A binder to this site on VacJ from Halieaceae faced a surface crowded with aspartates and glutamates, interspersed with aromatic and aliphatic side chains. Carboxylates are costly to strip of water unless they receive hydrogen bonds or opposite charges in return, while their nonpolar neighbors favor burial. The binder was a nanobody, and both chains are numbered sequentially here rather than by an antibody scheme. All structures and binding effects were computed, and none was measured.

Target sequence: MLNRDLLIVRLKQPFVDWINDSDPYEDSRHTNLESANKDCAAFLIHDFASENIDDWLEQCYLTLFEEVLEQWYVDESLWPKDRDLKLFKAWCEIEMHGVIIDLVMDPLLDTDFEDI

Starting nanobody sequence: QVQLVESGGGLVQAGGSLRLSCAASRSSFGIHRMGWYRQAPGKQRELVADISRLGITNYADSVKGRFTIARDNAKNTAYLQMNSLKPEDTAVYYCNAASAFKPSVGLWGQGTQVTVSS

Predicted starting complex, target first:
């Protein structure tokens, strides 16, 4: 049992509209709610944060927002400018899960292999 | 805003080697692939090689066995080792950093000229 909770960010229609509106290539503007949410961003947060999630979001929503925006466009000039909590809630929905089981039991690591 | 800084281009004789570097100005979890495209005069920009954050590589057929891409995630830097260079490798090489879901709209470096003389 991890001492973390899982936060999933799901995208609402305004986010999907932005994905398509920001794509300069018209023939690739076909993202919809279903396709956009097939592989949602997932975040490990402290287990105590879910006891007061509204307060936690007030402090941390911008990190979530910018991470999911960057998964679609790394060019920050395409991002909405006024990224306040109201906009985050209009574009995104969070989903909380408390039961997380790590079947690997090793520390979580990025895989990194270099040949020079 | 993430910036890509390219280096390592230049003029080399056929059969020679060059090593390109591309450094991102900050760490970003959204940069899932880094790589190079090249564009010769009058031709379309084409993929040369790219590498995922997990080290999975992809190469154009024309460079397989001659070019090697590597990535140092701690330094936010990708490297392209170009061996056995040919005159047809002459092009402007552009570093690219791509998101998970819209790779074609990624960030581009300024380009570096590679010229291979016969």
């Amino acid at each position: 049992m991890l001492n973390r909770d899982l936060l999933i960010v799901r995208l609402k229609q305004p986010f999907v509209d932005w994905i398509n509106d920001s794509d300069p290539y018209e023939d690739s503007r076909h993202t919809n709610l279903e396709s956009a949410n097939k592989d949602c961003a997932a975040f490990l947060i402290h287990d105590f944060a879910s006891e007061n999630i509204d307060d936690w979001l007030e402090q941390c929503y911008l990190t979530l927002f910018e991470e999911v925006l960057e998964q679609w466009y790394v060019d920050e000039s395409l991002w909405p400018k006024d990224r306040d909590l109201k906009l985050f809630k209009a574009w995104c929905e969070i989903e909380m899960h408390g039961v997380i089981i790590d079947l690997v039991m090793d520390p979580l690591l990025d895989t990194d292999f270099e040949d020079i | 805003q993430v910036q890509l800084v390219e280096s390592g281009g230049g003029l080399v004789q056929a059969g020679g080697s060059l090593r390109l570097s591309c450094a991102a100005s900050r760490s970003s979890f959204g940069i899932h692939r880094m790589g190079w495209y090249r564009q010769a005069p009058g031709k379309q920009r084409e993929l040369v090689a790219d590498i995922s954050r997990l080290g999975i590589t992809n190469y154009a057929d024309s460079v397989k066995g001659r070019f090697t891409i590597a990535r140092d995630n701690a330094k936010n830097t990708a490297y392209l080792q170009m061996n056995s260079l040919k005159p047809e490798d002459t092009a402007v090489y552009y570093c690219n950093a791509a998101s998970a879901f819209k790779p074609s709209v990624g960030l581009w470096g300024q380009g570096t000229q590679v010229t291979v003389s016969s």

In the starting model, the nanobody's N-terminus lay against target Asp75 and Glu76, and CDR1 met the helical Glu67 and Glu70. CDR3 ran along target Gln71 to Asp75 and reached the loop from Asp23 to Ser28. This design served as the first lead.

With serine 28 to tyrosine in CDR1 and arginine 53 to leucine in CDR2, predicted affinity fell far below that of the current lead. Binder Ser28 had hydrogen-bonded to target Glu70, while Arg53 only grazed target Thr111. The mutant could not be placed reliably, so its contacts were unknown. Crowding by the tyrosine ring and loss of positive charge near an acidic surface were both plausible causes.

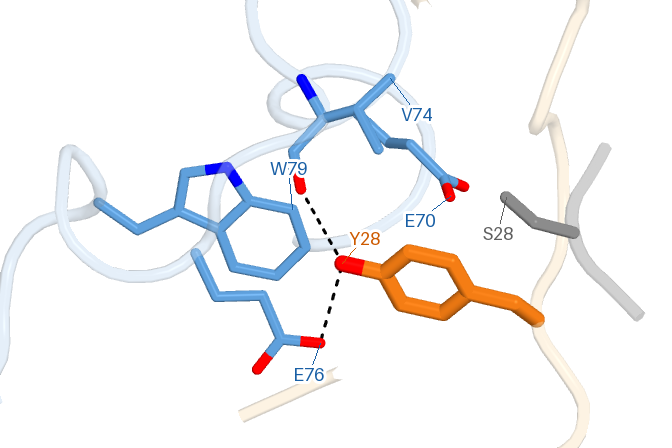
Serine 28 to tyrosine near target Glu70, Val74, Glu76 and Trp79, with the old side chain gray, the new one orange and target residues blue. Throughout, dashed lines are the polar contacts of just the one model drawn; the text follows the consensus of the predictions, so the two can differ.

The mutant combining phenylalanine 29 to serine in CDR1 and valine 105 to glycine in CDR3 showed enhanced predicted binding and became the current lead. Phe29 had rested against target Glu67, and serine instead hydrogen-bonded to it, a more natural pairing for a carboxylate. Gly105 gave up valine's contacts with target Pro24, Tyr25 and Tyr73 but formed a backbone-to-backbone hydrogen bond with Val74, perhaps because the chain could approach more closely. The pose shifted, bringing binder Val2 against target Val74 and binder Phe101 against target Asp39. The two changes shared the credit.

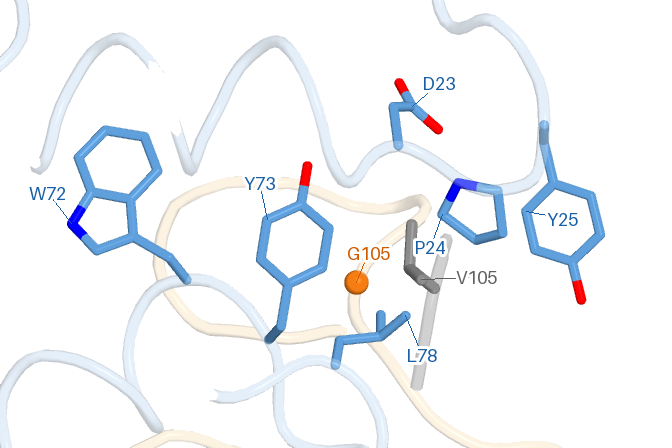
Valine 105 to glycine beside target Asp23, Pro24, Tyr25, Trp72 and Tyr73.

Phenylalanine 101 to leucine, serine 104 to asparagine and glycine 105 to arginine, all in CDR3, gave a far looser predicted binder than the current lead. Phe101 had contacted target Asp39, Gln71 and Trp72, and Ser104 had hydrogen-bonded to target Asp23. No dependable complex emerged. Arginine may have obstructed the backbone approach of Gly105 to target Val74, although the other changes could have contributed.

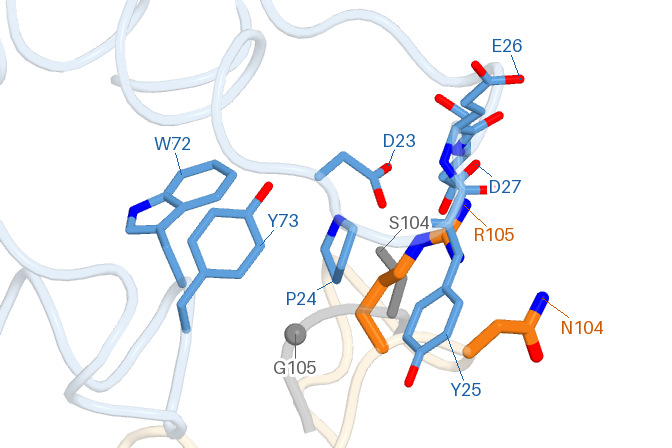
Glycine 105 to arginine and serine 104 to asparagine, laid onto the earlier pose near target Asp23, Tyr25 and Tyr73.

Given alanine 100 to valine, glycine 105 to asparagine and leucine 107 to arginine, the model expected greatly diminished binding. In the lead, Ala100 and Gly105 made backbone hydrogen bonds with target Gln71 and Val74, respectively, and Leu107 lay against Val74 and Asp75. The mutant's placement was uncertain, but adding bulk at two close approaches while charging a nonpolar contact probably spoiled the fit of CDR3.

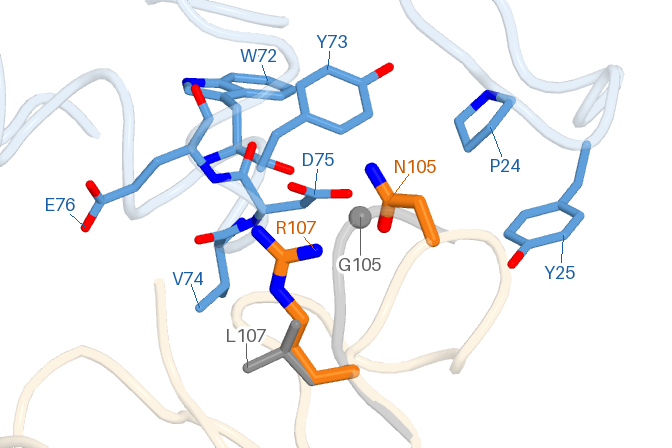
Glycine 105 to asparagine and leucine 107 to arginine, laid onto the earlier pose near target Tyr73, Val74 and Asp75.

For serine 28 to threonine, leucine 54 to valine and phenylalanine 101 to lysine, predicted binding improved, and all three were carried forward as the current lead. Thr28 kept the hydrogen bond to target Glu70, and CDR2 position 54 had no stable contact before or after. Lys101 preserved the contacts with target Gln71 and Trp72, including the backbone bond to Gln71, and added a salt bridge and a backbone-directed hydrogen bond to Asp39. Lysine's hydrocarbon stem apparently replaced the ring while its amine satisfied the acid. This was the likeliest source of the gain, though it was not tested alone.

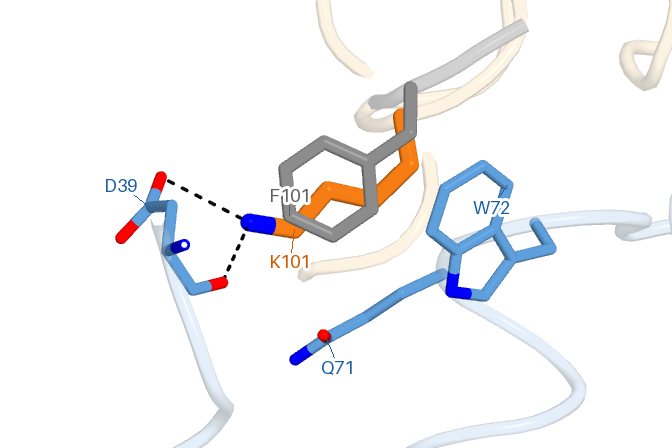
Phenylalanine 101 to lysine among target Asp39, Gln71 and Trp72.

After glycine 30 to tyrosine and isoleucine 31 to valine in CDR1, predicted affinity dropped sharply. Gly30 had only skimmed the target, whereas tyrosine hydrogen-bonded to target Glu67 and pressed against Glu70 and Gln71. Val31 lost isoleucine's faint contact with target Val74. Meanwhile, binder Gln1 lost its backbone-mediated hydrogen bonds to target Val74 and Glu76, suggesting that the new ring was accommodated at the expense of the N-terminus.

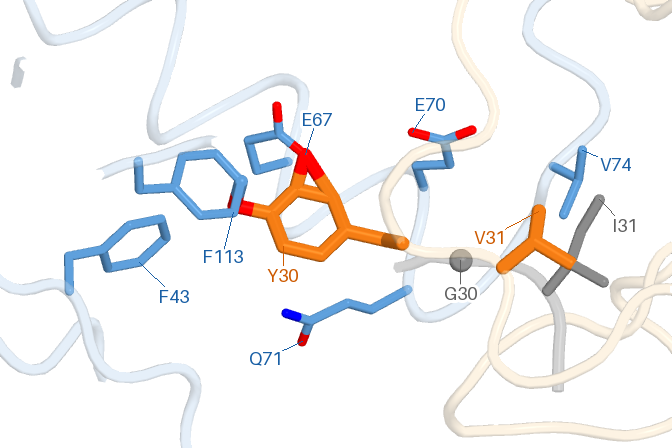
Glycine 30 to tyrosine and isoleucine 31 to valine near target Glu67, Glu70, Gln71 and Val74.

The mutant pairing isoleucine 31 to valine with glycine 105 to glutamine had diminished predicted binding. Here Val31 did contact target Val74. Gln105 lay against target Pro24 and Tyr73 but lacked glycine's backbone bond to Val74, and binder Ser104 lost its contact with target Tyr25. Side-chain packing at position 105 seemed a poor exchange for backbone pairing.

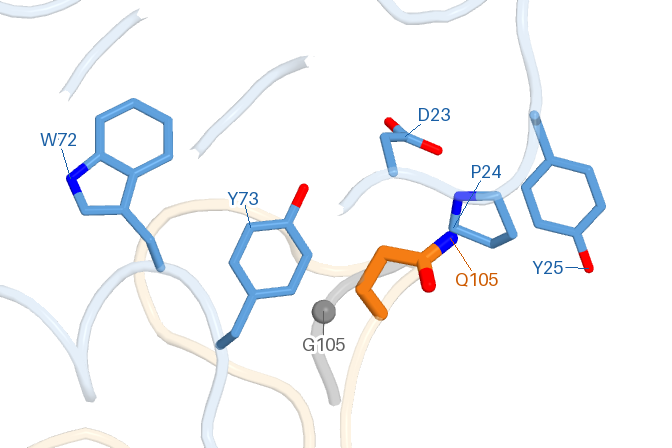
Glycine 105 to glutamine beside target Pro24, Tyr25 and Tyr73.

Alanine 100 to asparagine with lysine 102 to isoleucine yielded a much weaker predicted binder. Position 100 went from a marginal contact with target Gln71 to none that persisted. Ile102 still lay against target Trp72 and Tyr73, but lysine's salt bridge to Asp23 and hydrogen bond to the backbone of target Ser28 were gone. Because the aromatic contacts survived, the missing amine was the more likely cause.

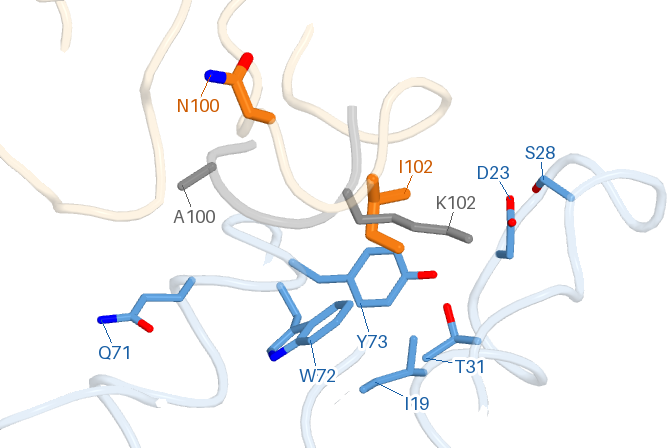
Lysine 102 to isoleucine and alanine 100 to asparagine near target Asp23, Ser28, Gln71, Trp72 and Tyr73.

Given lysine 101 to phenylalanine and lysine 102 to proline, binding was expected to be far poorer. The mutant had no reliable placement, and it lacked the amines that had paired with target Asp39 and Asp23. Phenylalanine had been compatible with earlier leads, so suspicion fell more on Pro102, which both removed a charge and constrained the backbone.

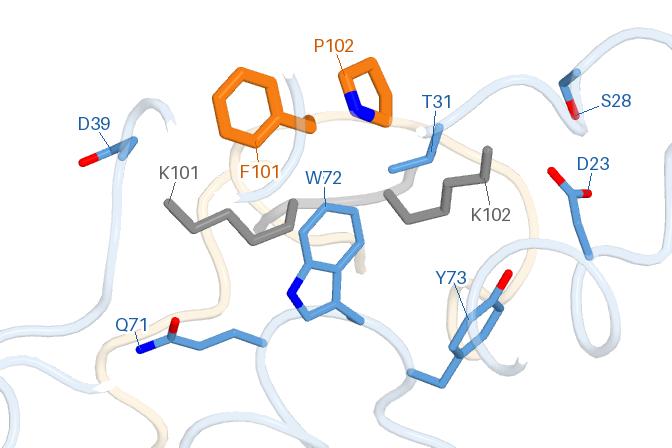
Lysine 102 to proline and lysine 101 to phenylalanine, laid onto the earlier pose near target Asp23, Asp39 and Trp72.

For serine 29 to methionine and serine 104 to aspartate, predicted binding deteriorated greatly. Met29 merely brushed target Glu67, to which serine had hydrogen-bonded. Ser104 had bonded to target Asp23 and touched Tyr25, whereas aspartate set a negative charge close to Asp23. Both acids thus lost a hydroxyl partner, and repulsion probably added to the cost.

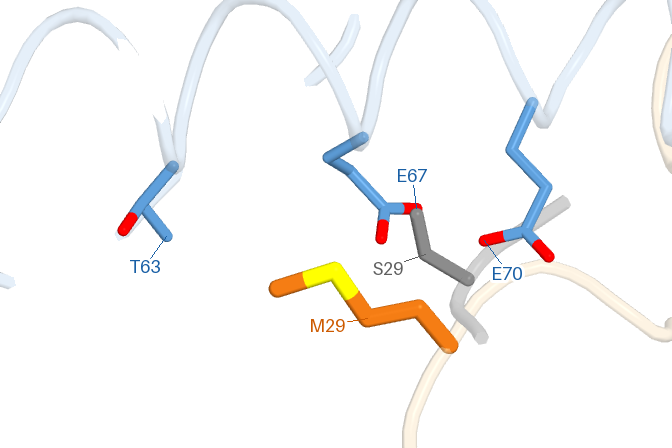
Serine 29 to methionine near target Thr63, Glu67 and Glu70, with the old binder laid onto the new pose.

With serine 27 to glutamine and glycine 105 to asparagine, predicted affinity fell below that of the current lead. Ser27 in CDR1 had hydrogen-bonded to the backbone of target Asp112 and touched Asp115, but the longer glutamine held no lasting contact. Asn105 rested against target Tyr73 and, like glutamine at that position, forfeited the backbone bond to Val74.

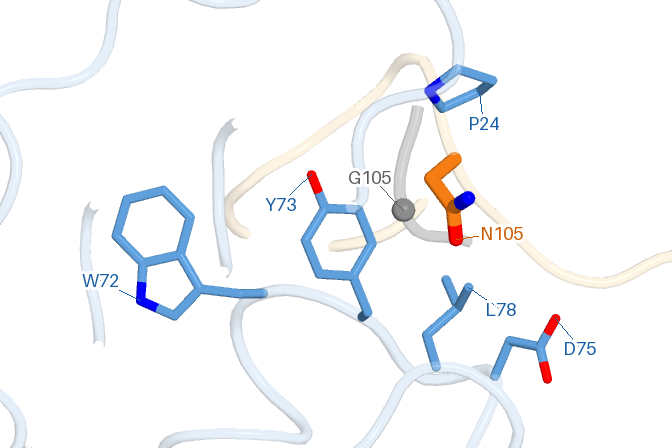
Glycine 105 to asparagine near target Pro24, Trp72, Tyr73 and Asp75.

The mutant carrying arginine 26 to lysine and leucine 107 to glycine showed reduced predicted binding. Arg26 in CDR1 had formed salt bridges with target Glu70 and Glu76. Lysine engaged neither despite its charge, perhaps lacking the reach and breadth of the guanidinium group. Gly107 gave up leucine's contacts with target Val74 and Asp75. The pose shifted, and binder Gln1 lost hydrogen bonds to target Val74 and Glu76.

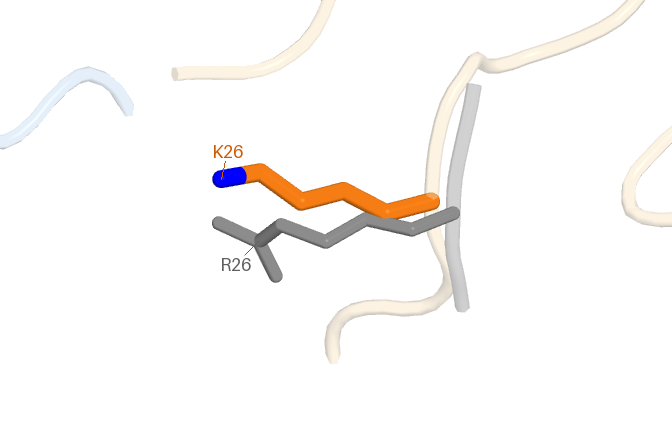
Arginine 26 to lysine, with the old binder laid onto the new pose and no target residue close enough to be drawn.

Serine 29 to isoleucine with lysine 101 to arginine produced a far looser predicted binder. Ile29 lost the hydrogen bond to target Glu67, although its backbone bonded to Glu70. Arg101 retained the contacts with target Gln71, Trp72 and the Asp39 backbone, but not the salt bridge. In the shifted pose, binder Thr28 also lost its bond to target Glu70. As at position 26, exchanging one basic residue for another did not preserve the ion pair.

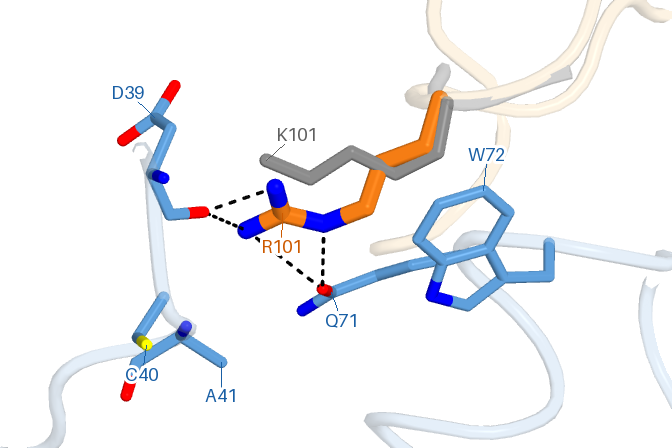
Lysine 101 to arginine near target Asp39, Gln71 and Trp72.

Given lysine 101 to glycine and glycine 105 to proline, the model expected much weaker binding and could not settle on a pose. Glycine removed the side chain that had linked target Asp39, Gln71 and Trp72. Proline, which has no backbone amide hydrogen, was probably ill suited to pairing with target Val74. Either change might have sufficed.

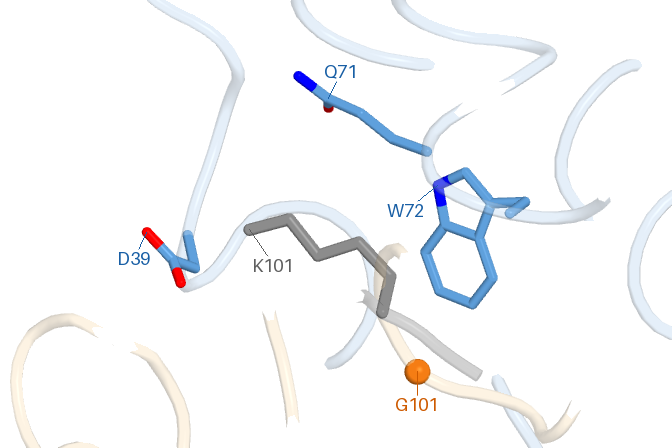
Lysine 101 to glycine beside target Asp39, Gln71 and Trp72.

For arginine 26 to glutamate and serine 104 to asparagine, predicted binding declined. Glu26 lost arginine's salt bridges with target Glu70 and Glu76, the pose shifted, and binder Gln1 again lost hydrogen bonds. Asn104 kept the contacts with target Asp23 and Tyr25 and added a hydrogen bond to target Ser28. The charge reversal therefore seemed the more likely cause.

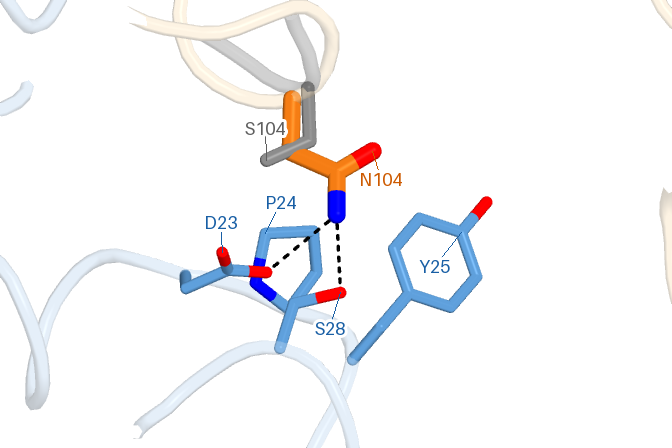
Serine 104 to asparagine near target Asp23, Pro24, Tyr25 and Ser28.

With histidine 32 to aspartate in CDR1 and serine 99 to glycine in CDR3, predicted affinity rose, and this mutant became the current lead. Position 32 had no stable target contact in either form. Gly99 lost serine's hydrogen bonds to the backbones of target Gln71 and Trp72, and binder Lys102 lost contact with target Tyr73. The contacts did not explain the gain.

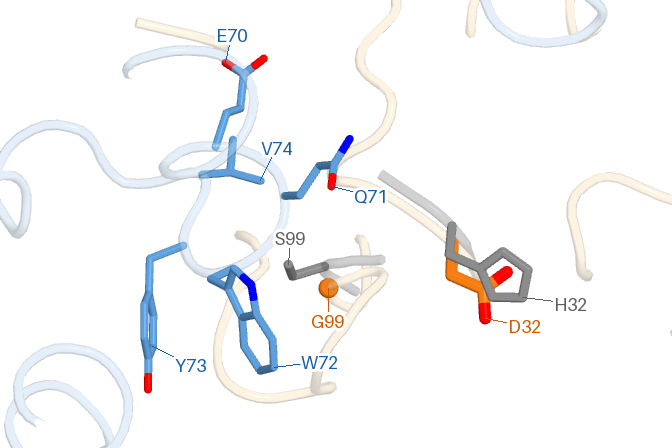
Serine 99 to glycine and histidine 32 to aspartate, with target Glu70 through Val74.

The mutant with glycine 30 to asparagine and arginine 53 to lysine had sharply diminished predicted binding. Lys53 kept the salt bridge to target Asp112 that arginine made in the lead. Asn30 replaced glycine's light contacts with hydrogen bonds to target Glu67 and Glu70, yet binder Lys101 and Gly105 lost their backbone bonds to target Gln71 and Val74. As with tyrosine, a side chain at position 30 appeared to gain local contacts while disturbing others.

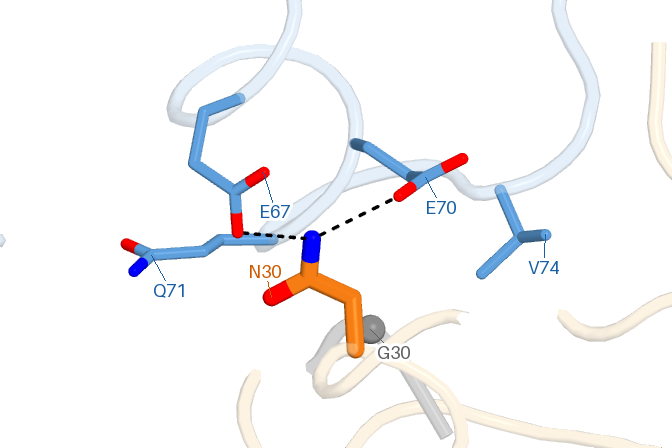
Glycine 30 to asparagine near target Glu67, Glu70, Gln71 and Val74.

The best design overall was the lead that acquired Asp32 and Gly99, on top of Thr28, Ser29, Val54, Lys101 and Gly105. It had a confidently modelled interface and was predicted to bind far better than the starting nanobody.

Final nanobody sequence: QVQLVESGGGLVQAGGSLRLSCAASRSTSGIDRMGWYRQAPGKQRELVADISRVGITNYADSVKGRFTIARDNAKNTAYLQMNSLKPEDTAVYYCNAAGAKKPSGGLWGQGTQVTVSS

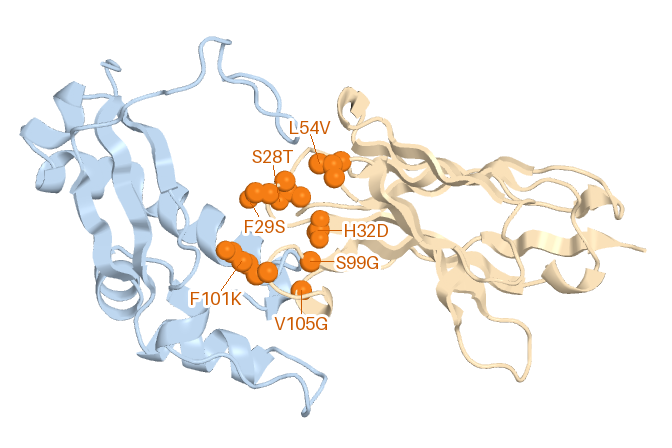
The final complex, with the target pale blue, the binder pale orange and side chains that differ from the start shown as orange spheres.

Although changes were always tested in groups, the predictions favored a consistent chemistry. Lysines at binder positions 101 and 102 paired with target Asp39 and Asp23 while their stems lay against Trp72, and Arg26 and Arg53 paired with target Glu70 and Asp112. Small hydroxyl side chains at binder positions 27, 28, 29 and 104 supplied hydrogen bonds to the target's Asp112 backbone, Glu70, Glu67 and Asp23, respectively. Target Val74 was best served by backbone bonds from binder Gln1 and Gly105 and by nonpolar contact from Val2 and Leu107. The predictions disfavored side chains at binder positions 30 and 105, large nonpolar residues at 29, acids at 26 and 104, loss of either CDR3 lysine, and the assumption that lysine and arginine were interchangeable.